A binder for CheW from Thermanaerovibrio acidaminovorans faces a mostly nonpolar site. Valine, isoleucine, leucine and proline side chains line its strands and loops, with a few polar residues among them. Hydrocarbon surfaces offer little to pair with by charge or hydrogen bonding, so the chemical problem is to cover them closely without stranding the neighboring polar groups away from water.

The target sequence is: MVSQGSGVNARLLERARRLAAESHERSDWEELMVFRRGSSLLAFRPDSWGEVVRLKGYTPIPTLPPHVAGVFNLRGSIVPLLDLSYPLKIEAPGPLRVAMVTLNRHGQFGIGFDSLEGTMRVPREDVTETPPDHPLEGMAGDVMIVRMEALAL

We start from this 66-residue minibinder: MRLSLEDLKRIVKAFIEVGIKDPDEAMNVLLMVAGGYASPKEFAEALHDAFPGRSPEEWERLIREQ

Structure prediction before any mutation:
């Protein structure tokens, strides 16, 4: 009586535990959105993803800090455009051609790149984490995972 | 790096030239790109120079609320 009921309960609990493990196993990979700036690959974790747009041009603004490339028009709104090559010390002589648009407390801004490379999946064990005060969250091989908070204006 | 009042005025005029007509949008973009490089009083004076319908004191209050 009790042992037979215990066996059924144990099987149900085992199945629930396996389903939870499968869900956890699926999250053992990181999905990254990867862009190129110069010879460097820059990536963002899903919590930082934004709309990707092609840049038809941007207007440099004199005297802005060097990490601010200028402003561009996004569907009638004027949006600041950032160039991470300066704070990350990337040699990037070419123009910005693509932007990932996101928000901070002041509004929309774009981060500019040469190109969108796409998304990639990496095992979490292949990601080397960086300290919390570092402008990167980590590295996946040569791919730099950007800390969005470090871009807070 | 520090931005002078003259730098800030130049930046705000460039915003107007590229099409920003709303004073609040100009303030938000200015703080986004230049926050931390000048004082709230300097930001307020530059915005007042371009948008004098709001007093320097009101500009400074709005900036300090950010």
């Amino acid at each position: 009586m009790v042992s037979q009921g215990s066996g059924v309960n144990a099987r149900l609990l085992e199945r629930a535990r396996r389903l939870a493990a499968e869900s956890h196993e699926r999250s053992d990979w990181e999905e990254l959105m990867v862009f190129r700036r110069g010879s460097s690959l820059l990536a963002f974790r899903p919590d930082s993803w934004g709309e990707v747009v092609r840049l038809k041009g941007y207007t440099p603004i004199p005297t802005l800090p060097p990490h601010v490339a200028g402003v561009f028009n996004l569907r009638g709104s004027i949006v600041p455009l950032l160039d991470l090559s300066y704070p990350l010390k990337i040699e990037a002589p070419g123009p910005l051609r693509v932007a990932m648009v996101t928000l901070n407390r002041h509004g929309q801004f774009g981060i500019g790149f040469d190109s969108l490379e796409g998304t990639m999946r990496v095992p979490r064990e292949d990601v080397t984490e960086t300290p919390p005060d570092h402008p990167l969250e980590g590295m996946a091989g040569d791919v730099m995972i950007v800390r969005m908070e470090a871009l807070a204006l | 790096m520090r931005l002078s009042l003259e730098d800030l005025k130049r930046i705000v005029k460039a915003f107007i030239e590229v099409g920003i007509k709303d004073p609040d949008e100009a303030m938000n973009v200015l703080l986004m790109v230049a926050g931390g490089y000048a004082s709230p009083k300097e930001f307020a004076e530059a915005l007042h120079d371009a948008f004098p319908g709001r007093s320097p004191e009101e500009w400074e209050r709005l900036i300090r609320e950010q």

All structures and binding changes here are computed predictions, not laboratory observations.

In the starting design, the binder's first helix lays I11, A14 and V18 along a patch formed by target T59, I61, L64 and V71. Its second helix places V29, M32 and V33 around target P80, and N28 and L31 against target H106. Each candidate applies one or more swaps to the working design, the best binder so far, and is compared with it.

For the V33M candidate, the predicted strength of binding shrinks. On the second helix, valine fits against target L64, V68 and P80. Methionine keeps L64 and P80 but trades V68 for target G70 and V71, while binder N28 loses target H106. The longer chain probably suits this space less well than a compact one.

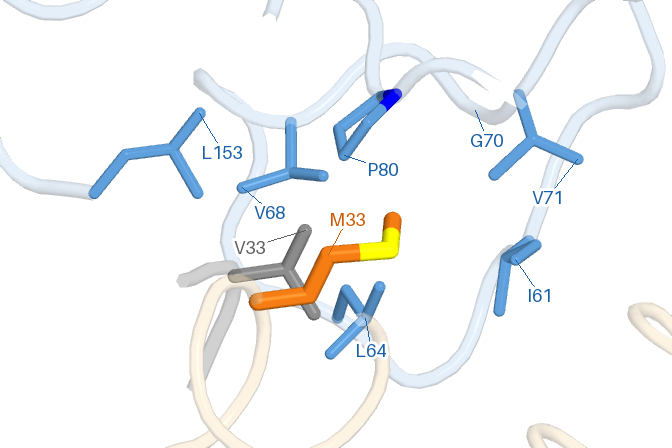
V33M near target L64, V68, V71 and P80, with the old side chain gray, the new one orange and target residues blue. Each close-up shows one of several predicted models, with close polar atoms joined by dashes; the description keeps to bonds found in a majority of the models.

The sequence containing L3V/F15H/I20F/E25N is predicted to bind much more loosely. Of the original residues, only binder I20 makes substantial contact, from its loop onto target I78. The candidate has no reliable bound arrangement, so contacts cannot explain the loss. Binder F15 has no steady target partner and may instead support the fold.

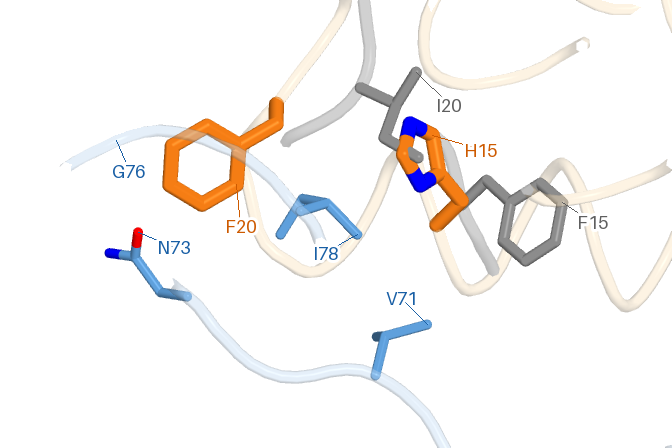
I20F and F15H with target V71, N73, G76 and I78.

For I11V/F15Y, the computed effect is strongly unfavorable. Both swaps lie in the first helix: one shortens the side chain resting on target I61 and L64, and the other adds a hydroxyl to a nonpolar ring. The resulting complex is too uncertain to interpret, and this candidate cannot separate their effects.

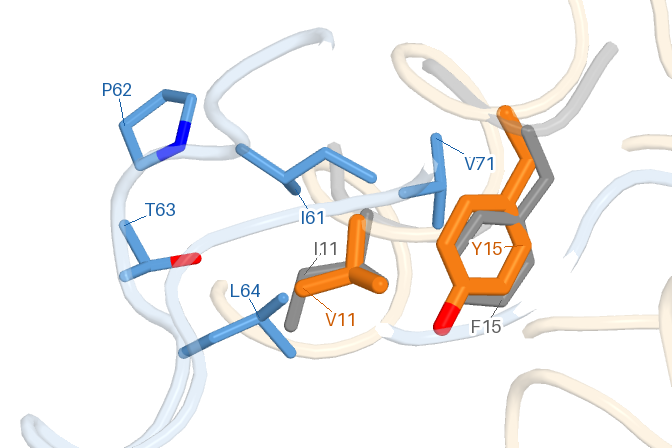
I11V and F15Y with target I61, T63, L64 and V71.

The predicted consequence of L31Y is weakened binding. Tyrosine leans on target H106 just as leucine does, but binder N28, a helical turn away, loses its contact with that histidine. The bulkier ring may disturb how the two positions share it.

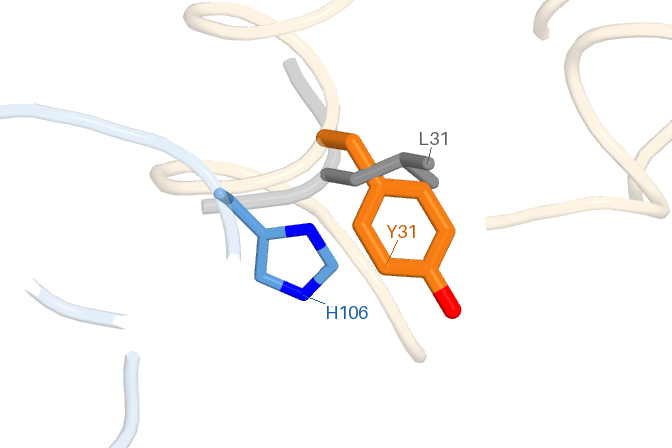
L31Y beside target H106.

As for Y37E, the binder is expected to bind about as well as before. The loop tyrosine rests on target P65, whereas glutamate finds no lasting partner. That ring contact therefore seems dispensable here. With nothing gained, the working design keeps Y37.

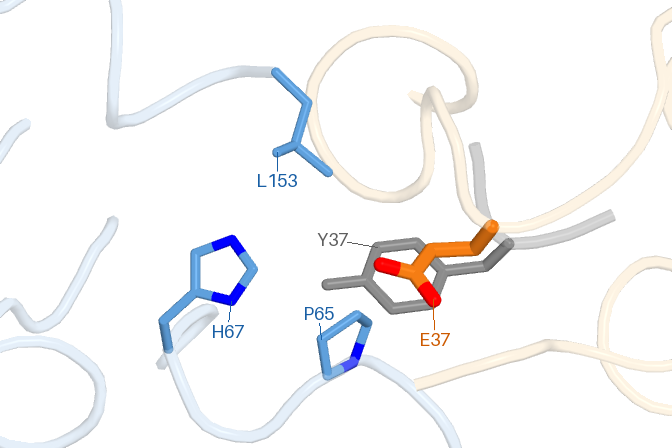
Y37E with target P65, H67 and L153.

For M1E/A14I/M32Y/Y37H, modelled binding strength falls sharply. Binder M32 reaches among target P80, F109, L153 and the stretch around H106. Tyrosine keeps most of this and hydrogen bonds to target N104, while binder E25 gains a bond to the backbone of target I78. However, binder N28 and L31 leave target H106, V18 leaves target V71, and position 1 leaves target P65. Binder positions 14 and 37 keep their partners. New hydrogen bonds, it appears, need not repay lost packing.

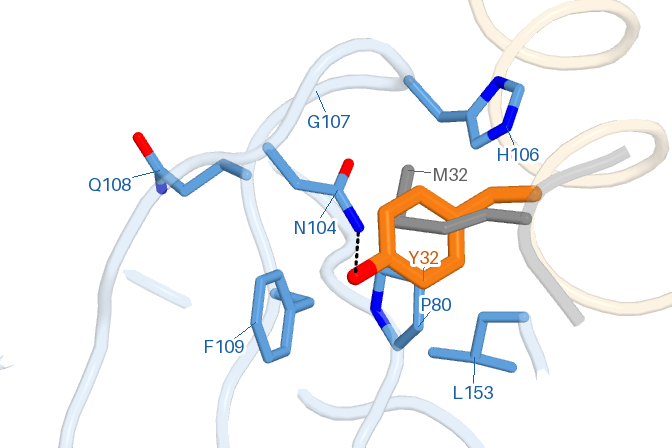
M32Y among target P80, N104, H106, F109 and L153.

The sequence containing I11A/A14I binds far more loosely in the prediction. Both original residues touch target I61, and binder I11 also reaches target L64. Moving bulk one turn along the helix may leave a gap in one place and crowd another, but no dependable complex is available to check this.

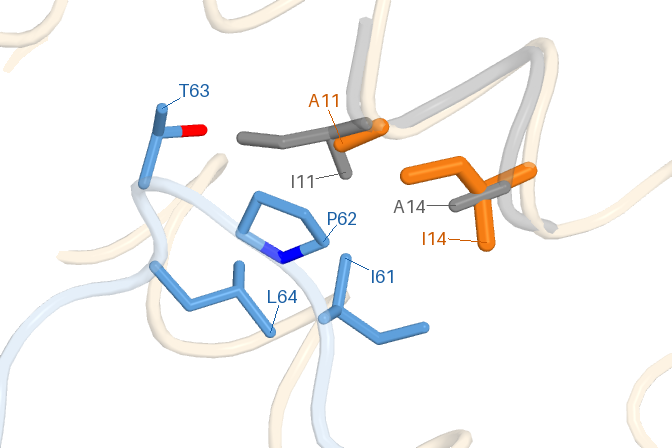
I11A and A14I, laid onto the earlier design's pose, with target I61, P62, T63 and L64.

For V18Y, the predicted effect is highly unfavorable. Valine on the first helix meets target T59 and V71; tyrosine keeps both and adds target I78. Binder Q66 gains a backbone hydrogen bond with target R105, while binder D7 loses target T63. The large ring may shift how the helix sits, though the contacts alone do not explain so large a loss.

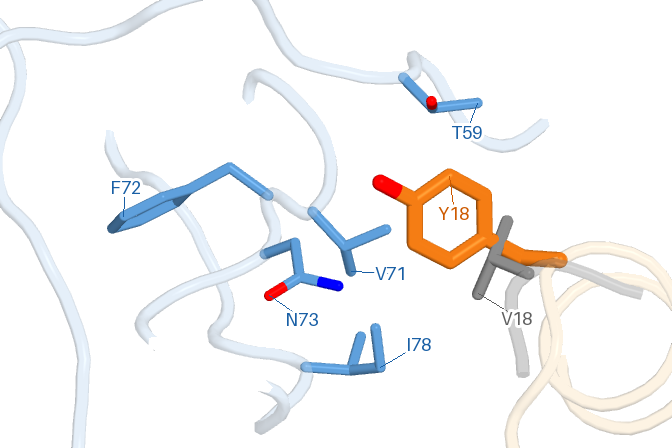
V18Y with target T59, V71, N73 and I78.

The computed consequence of I20F/N28E is weaker binding. Phenylalanine preserves the loop's contact with target I78, but glutamate only grazes target H106, against which asparagine had rested. Binder L31 also loses H106, and binder D7 loses target T63. Either swap could be responsible for this loosening.

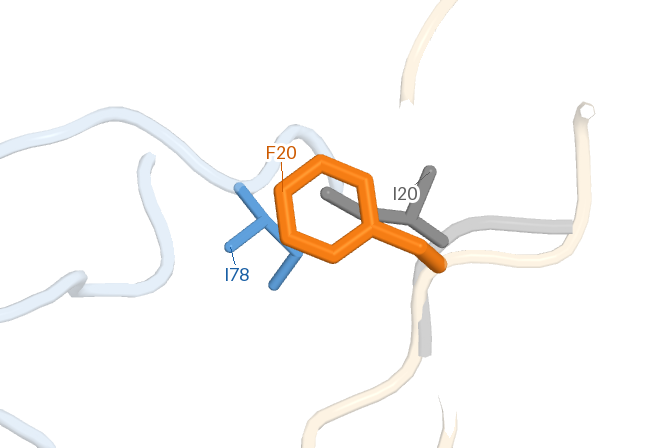
I20F beside target I78.

With N28D/L31Q/V33L/Y37W, the binder ends up with much worse predicted binding. Binder positions 28 and 31 both let go of target H106, leucine at 33 misses target V68, and tryptophan only brushes target P65. Packing erodes in several places, so no single swap takes the blame.

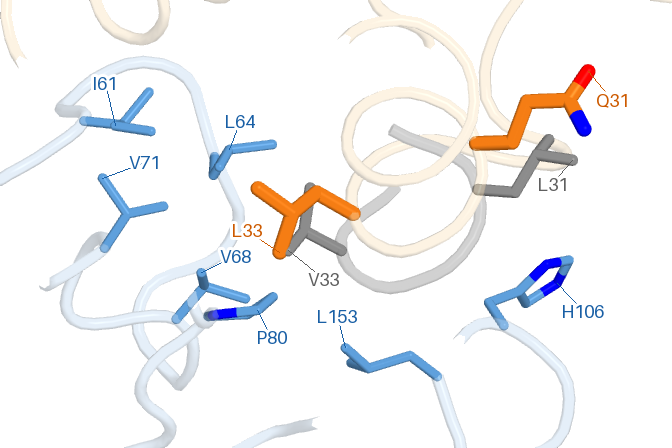
V33L and L31Q with target L64, V68, P80 and H106.

For V18F, the expected strength of binding drops steeply. Phenylalanine retains target T59 and V71 and adds target I61. Since it fares badly without tyrosine's hydroxyl, ring size is the likelier problem in both cases. Touching more of the target is not the same as fitting it.

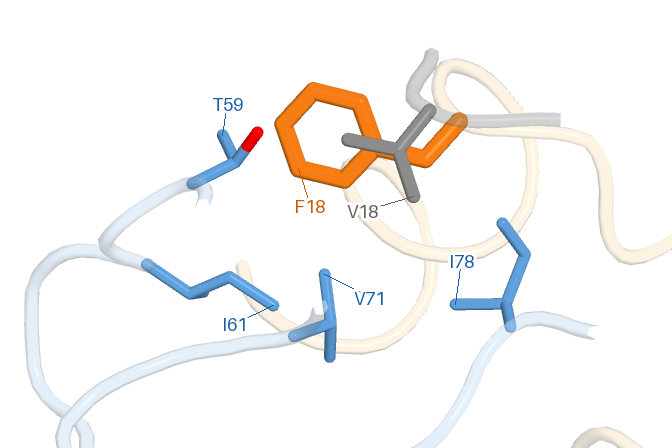
V18F with target T59, I61, V71 and I78.

The sequence containing Q66S is predicted to bind more tightly. Glutamine at the binder's C-terminus lies against target H106, whereas serine only skims target R105 and H106. A smaller residue might relieve crowding around that loop, although the contacts show no clear cause. Q66S enters the working design.

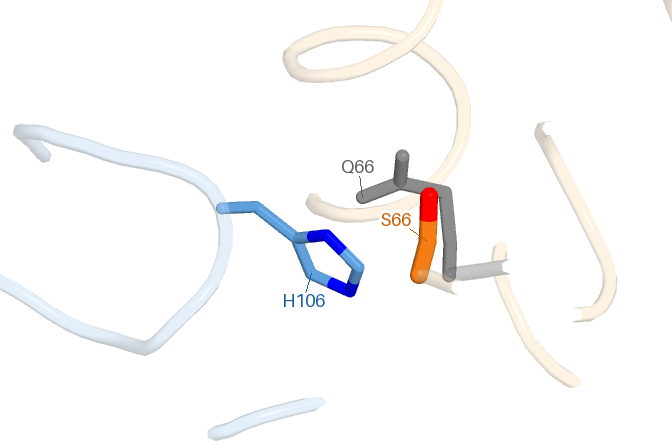
Q66S beside target H106.

For M1F/V29F, the modelled effect is strongly unfavorable. At the N-terminus, phenylalanine adds target L64 to methionine's contacts with target P65 and P66. On the second helix, V29 hardly reaches target P80 in the working design, while F29 spreads over target V71, I78, V79 and P80. One or both rings may be too bulky for a close fit.

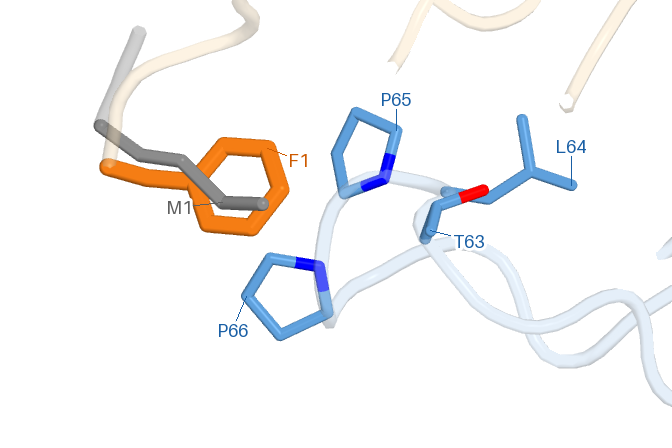
M1F with target T63, L64, P65 and P66.

The predicted consequence of L3R/E25M/N28D/Y37K is greatly weakened binding. Beforehand, binder L3 and Y37 cover target P65, Y37 also meets target H67, N28 rests on target H106, and E25 grazes target I78. Afterwards the binder has no trustworthy placement. Putting charges at several packing positions is a plausible cause.

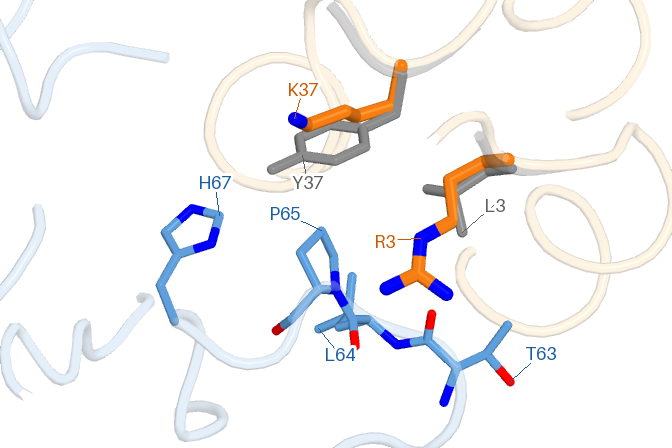
L3R and Y37K, laid onto the earlier design's pose, with target T63, L64, P65 and H67.

As for V29I/G36P, the binder is predicted to bind better. Isoleucine's extra carbon turns a glancing contact with target P80 into real packing. Proline, in the loop after the second helix, reaches target L153 where glycine had no steady partner, and it may stiffen that loop. Binder V18 also gains target I61. Either swap could supply the benefit, and both are carried forward.

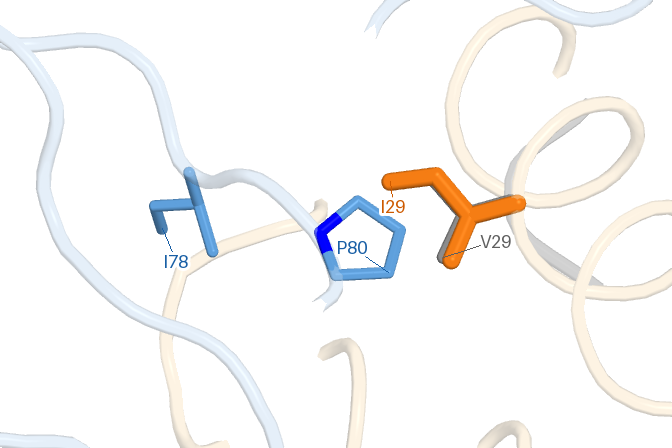
V29I with target I78 and P80.

For R10K/L31D/V33Q/Y37M, computed binding strength shrinks greatly. Binder R10 only brushes target T63, but L31 covers target H106, V33 sits among target L64, V68 and P80, and Y37 meets target P65 and H67. The new contacts cannot be assigned with confidence. Burying aspartate and glutamine in place of hydrocarbon would probably be costly.

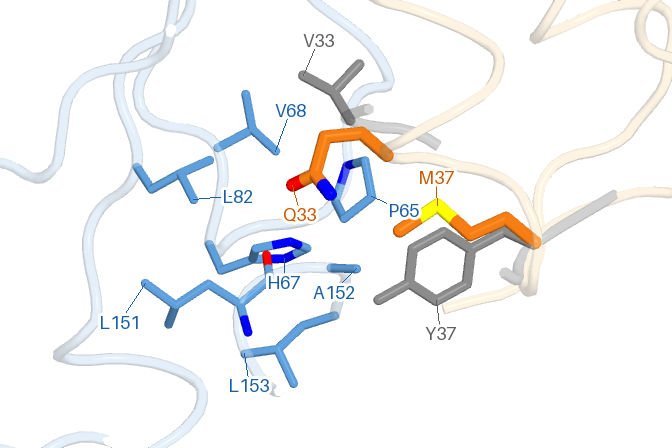
V33Q and Y37M, laid onto the earlier design's pose, with target P65, H67, V68 and L153.

The sequence containing I11V/I20V/M32I/K41R is expected to bind more tightly. Binder V11 keeps target L64 and exchanges target T63 for I61, and V20 keeps target I78. Binder I32 holds target P80, H106, G107 and F109 but gives up Q108. Position 41, on the third helix, has no steady target contact either way. Elsewhere, binder E25 hydrogen bonds to the backbone of target I78 and I29 gains that same residue, while D7 loses target T63 and V18 loses target I61.

Compact, branched side chains may let the helices settle better, but the credit belongs to the set, and all four swaps join the working design. Notice that I11V is tolerated here, which suggests that the earlier I11V/F15Y loss came from F15Y or from the different surroundings.

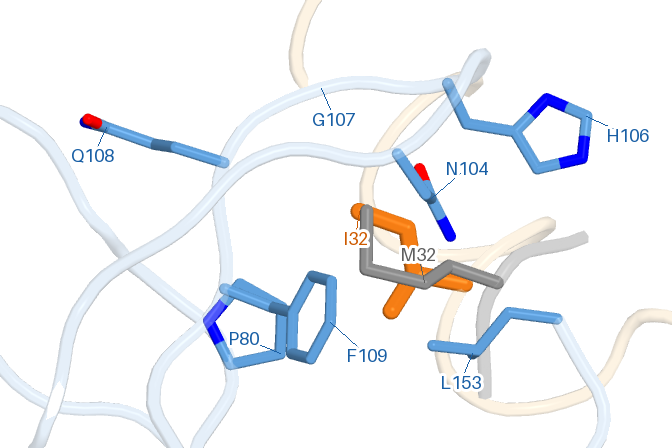
M32I among target P80, H106, G107, Q108 and F109.

For V18I/N28F/L31A/A34K, the predicted effect is severely unfavorable. In the working design, binder V18 meets target T59 and V71, N28 and L31 lie against target H106, and A34 just reaches target L64. N28 also hydrogen bonds to the backbone of H106, which a phenylalanine side chain cannot do. No convincing complex emerges, so the individual costs remain unknown.

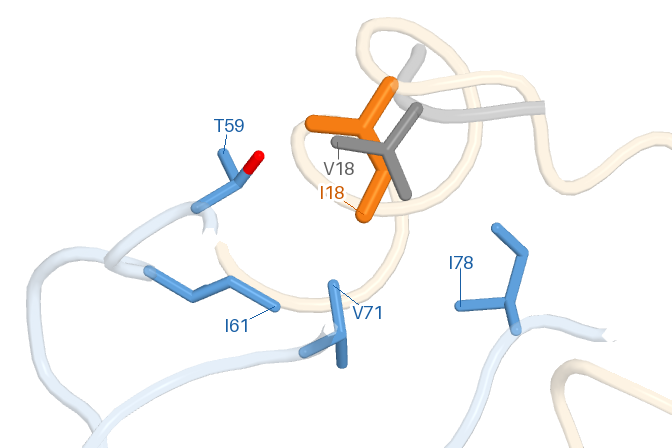
V18I with target T59, I61, V71 and I78.

The best design overall carries I11V/I20V/V29I/M32I/G36P/K41R/Q66S. It is predicted to bind far better than the start, and its interface is modelled with confidence.

Its sequence is: MRLSLEDLKRVVKAFIEVGVKDPDEAMNILLIVAGPYASPREFAEALHDAFPGRSPEEWERLIRES

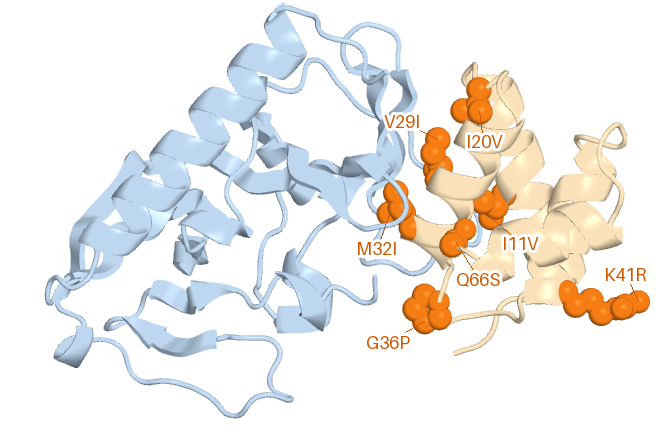
The whole final complex, with the target pale blue, the binder pale orange and side chains that differ from the start as orange spheres.

What does this target want from a binder? The predictions favor a face of compact aliphatic side chains. On the binder's first helix, V11 and A14 cover target I61, with V11 also on target L64, and V18 fits target T59 and V71. Binder V20 meets target I78 from the next loop. On the second helix, I29, I32 and V33 surround target P80, with I32 extending to target F109 and V33 to target L64 and V68.

Beside that face, the favored design keeps binder L31 against target H106 and has two polar side chains that bond to the target's backbone: E25 to target I78, and N28 to target H106. A small serine is preferred over glutamine at binder position 66. Proline at 36 belongs to a favorable pair of swaps, though its contact with target L153 does not persist in the final complex, and the ring at 37 appears optional in the starting design.

The predictions argue most directly against aromatic rings at binder position 18, tyrosine at 31 and methionine at 33. Less directly, because the swaps came in groups, they discourage replacing binder F15 or N28, or putting polar residues at 31 and 33. Overall, they favor small adjustments of nonpolar shape over added bulk.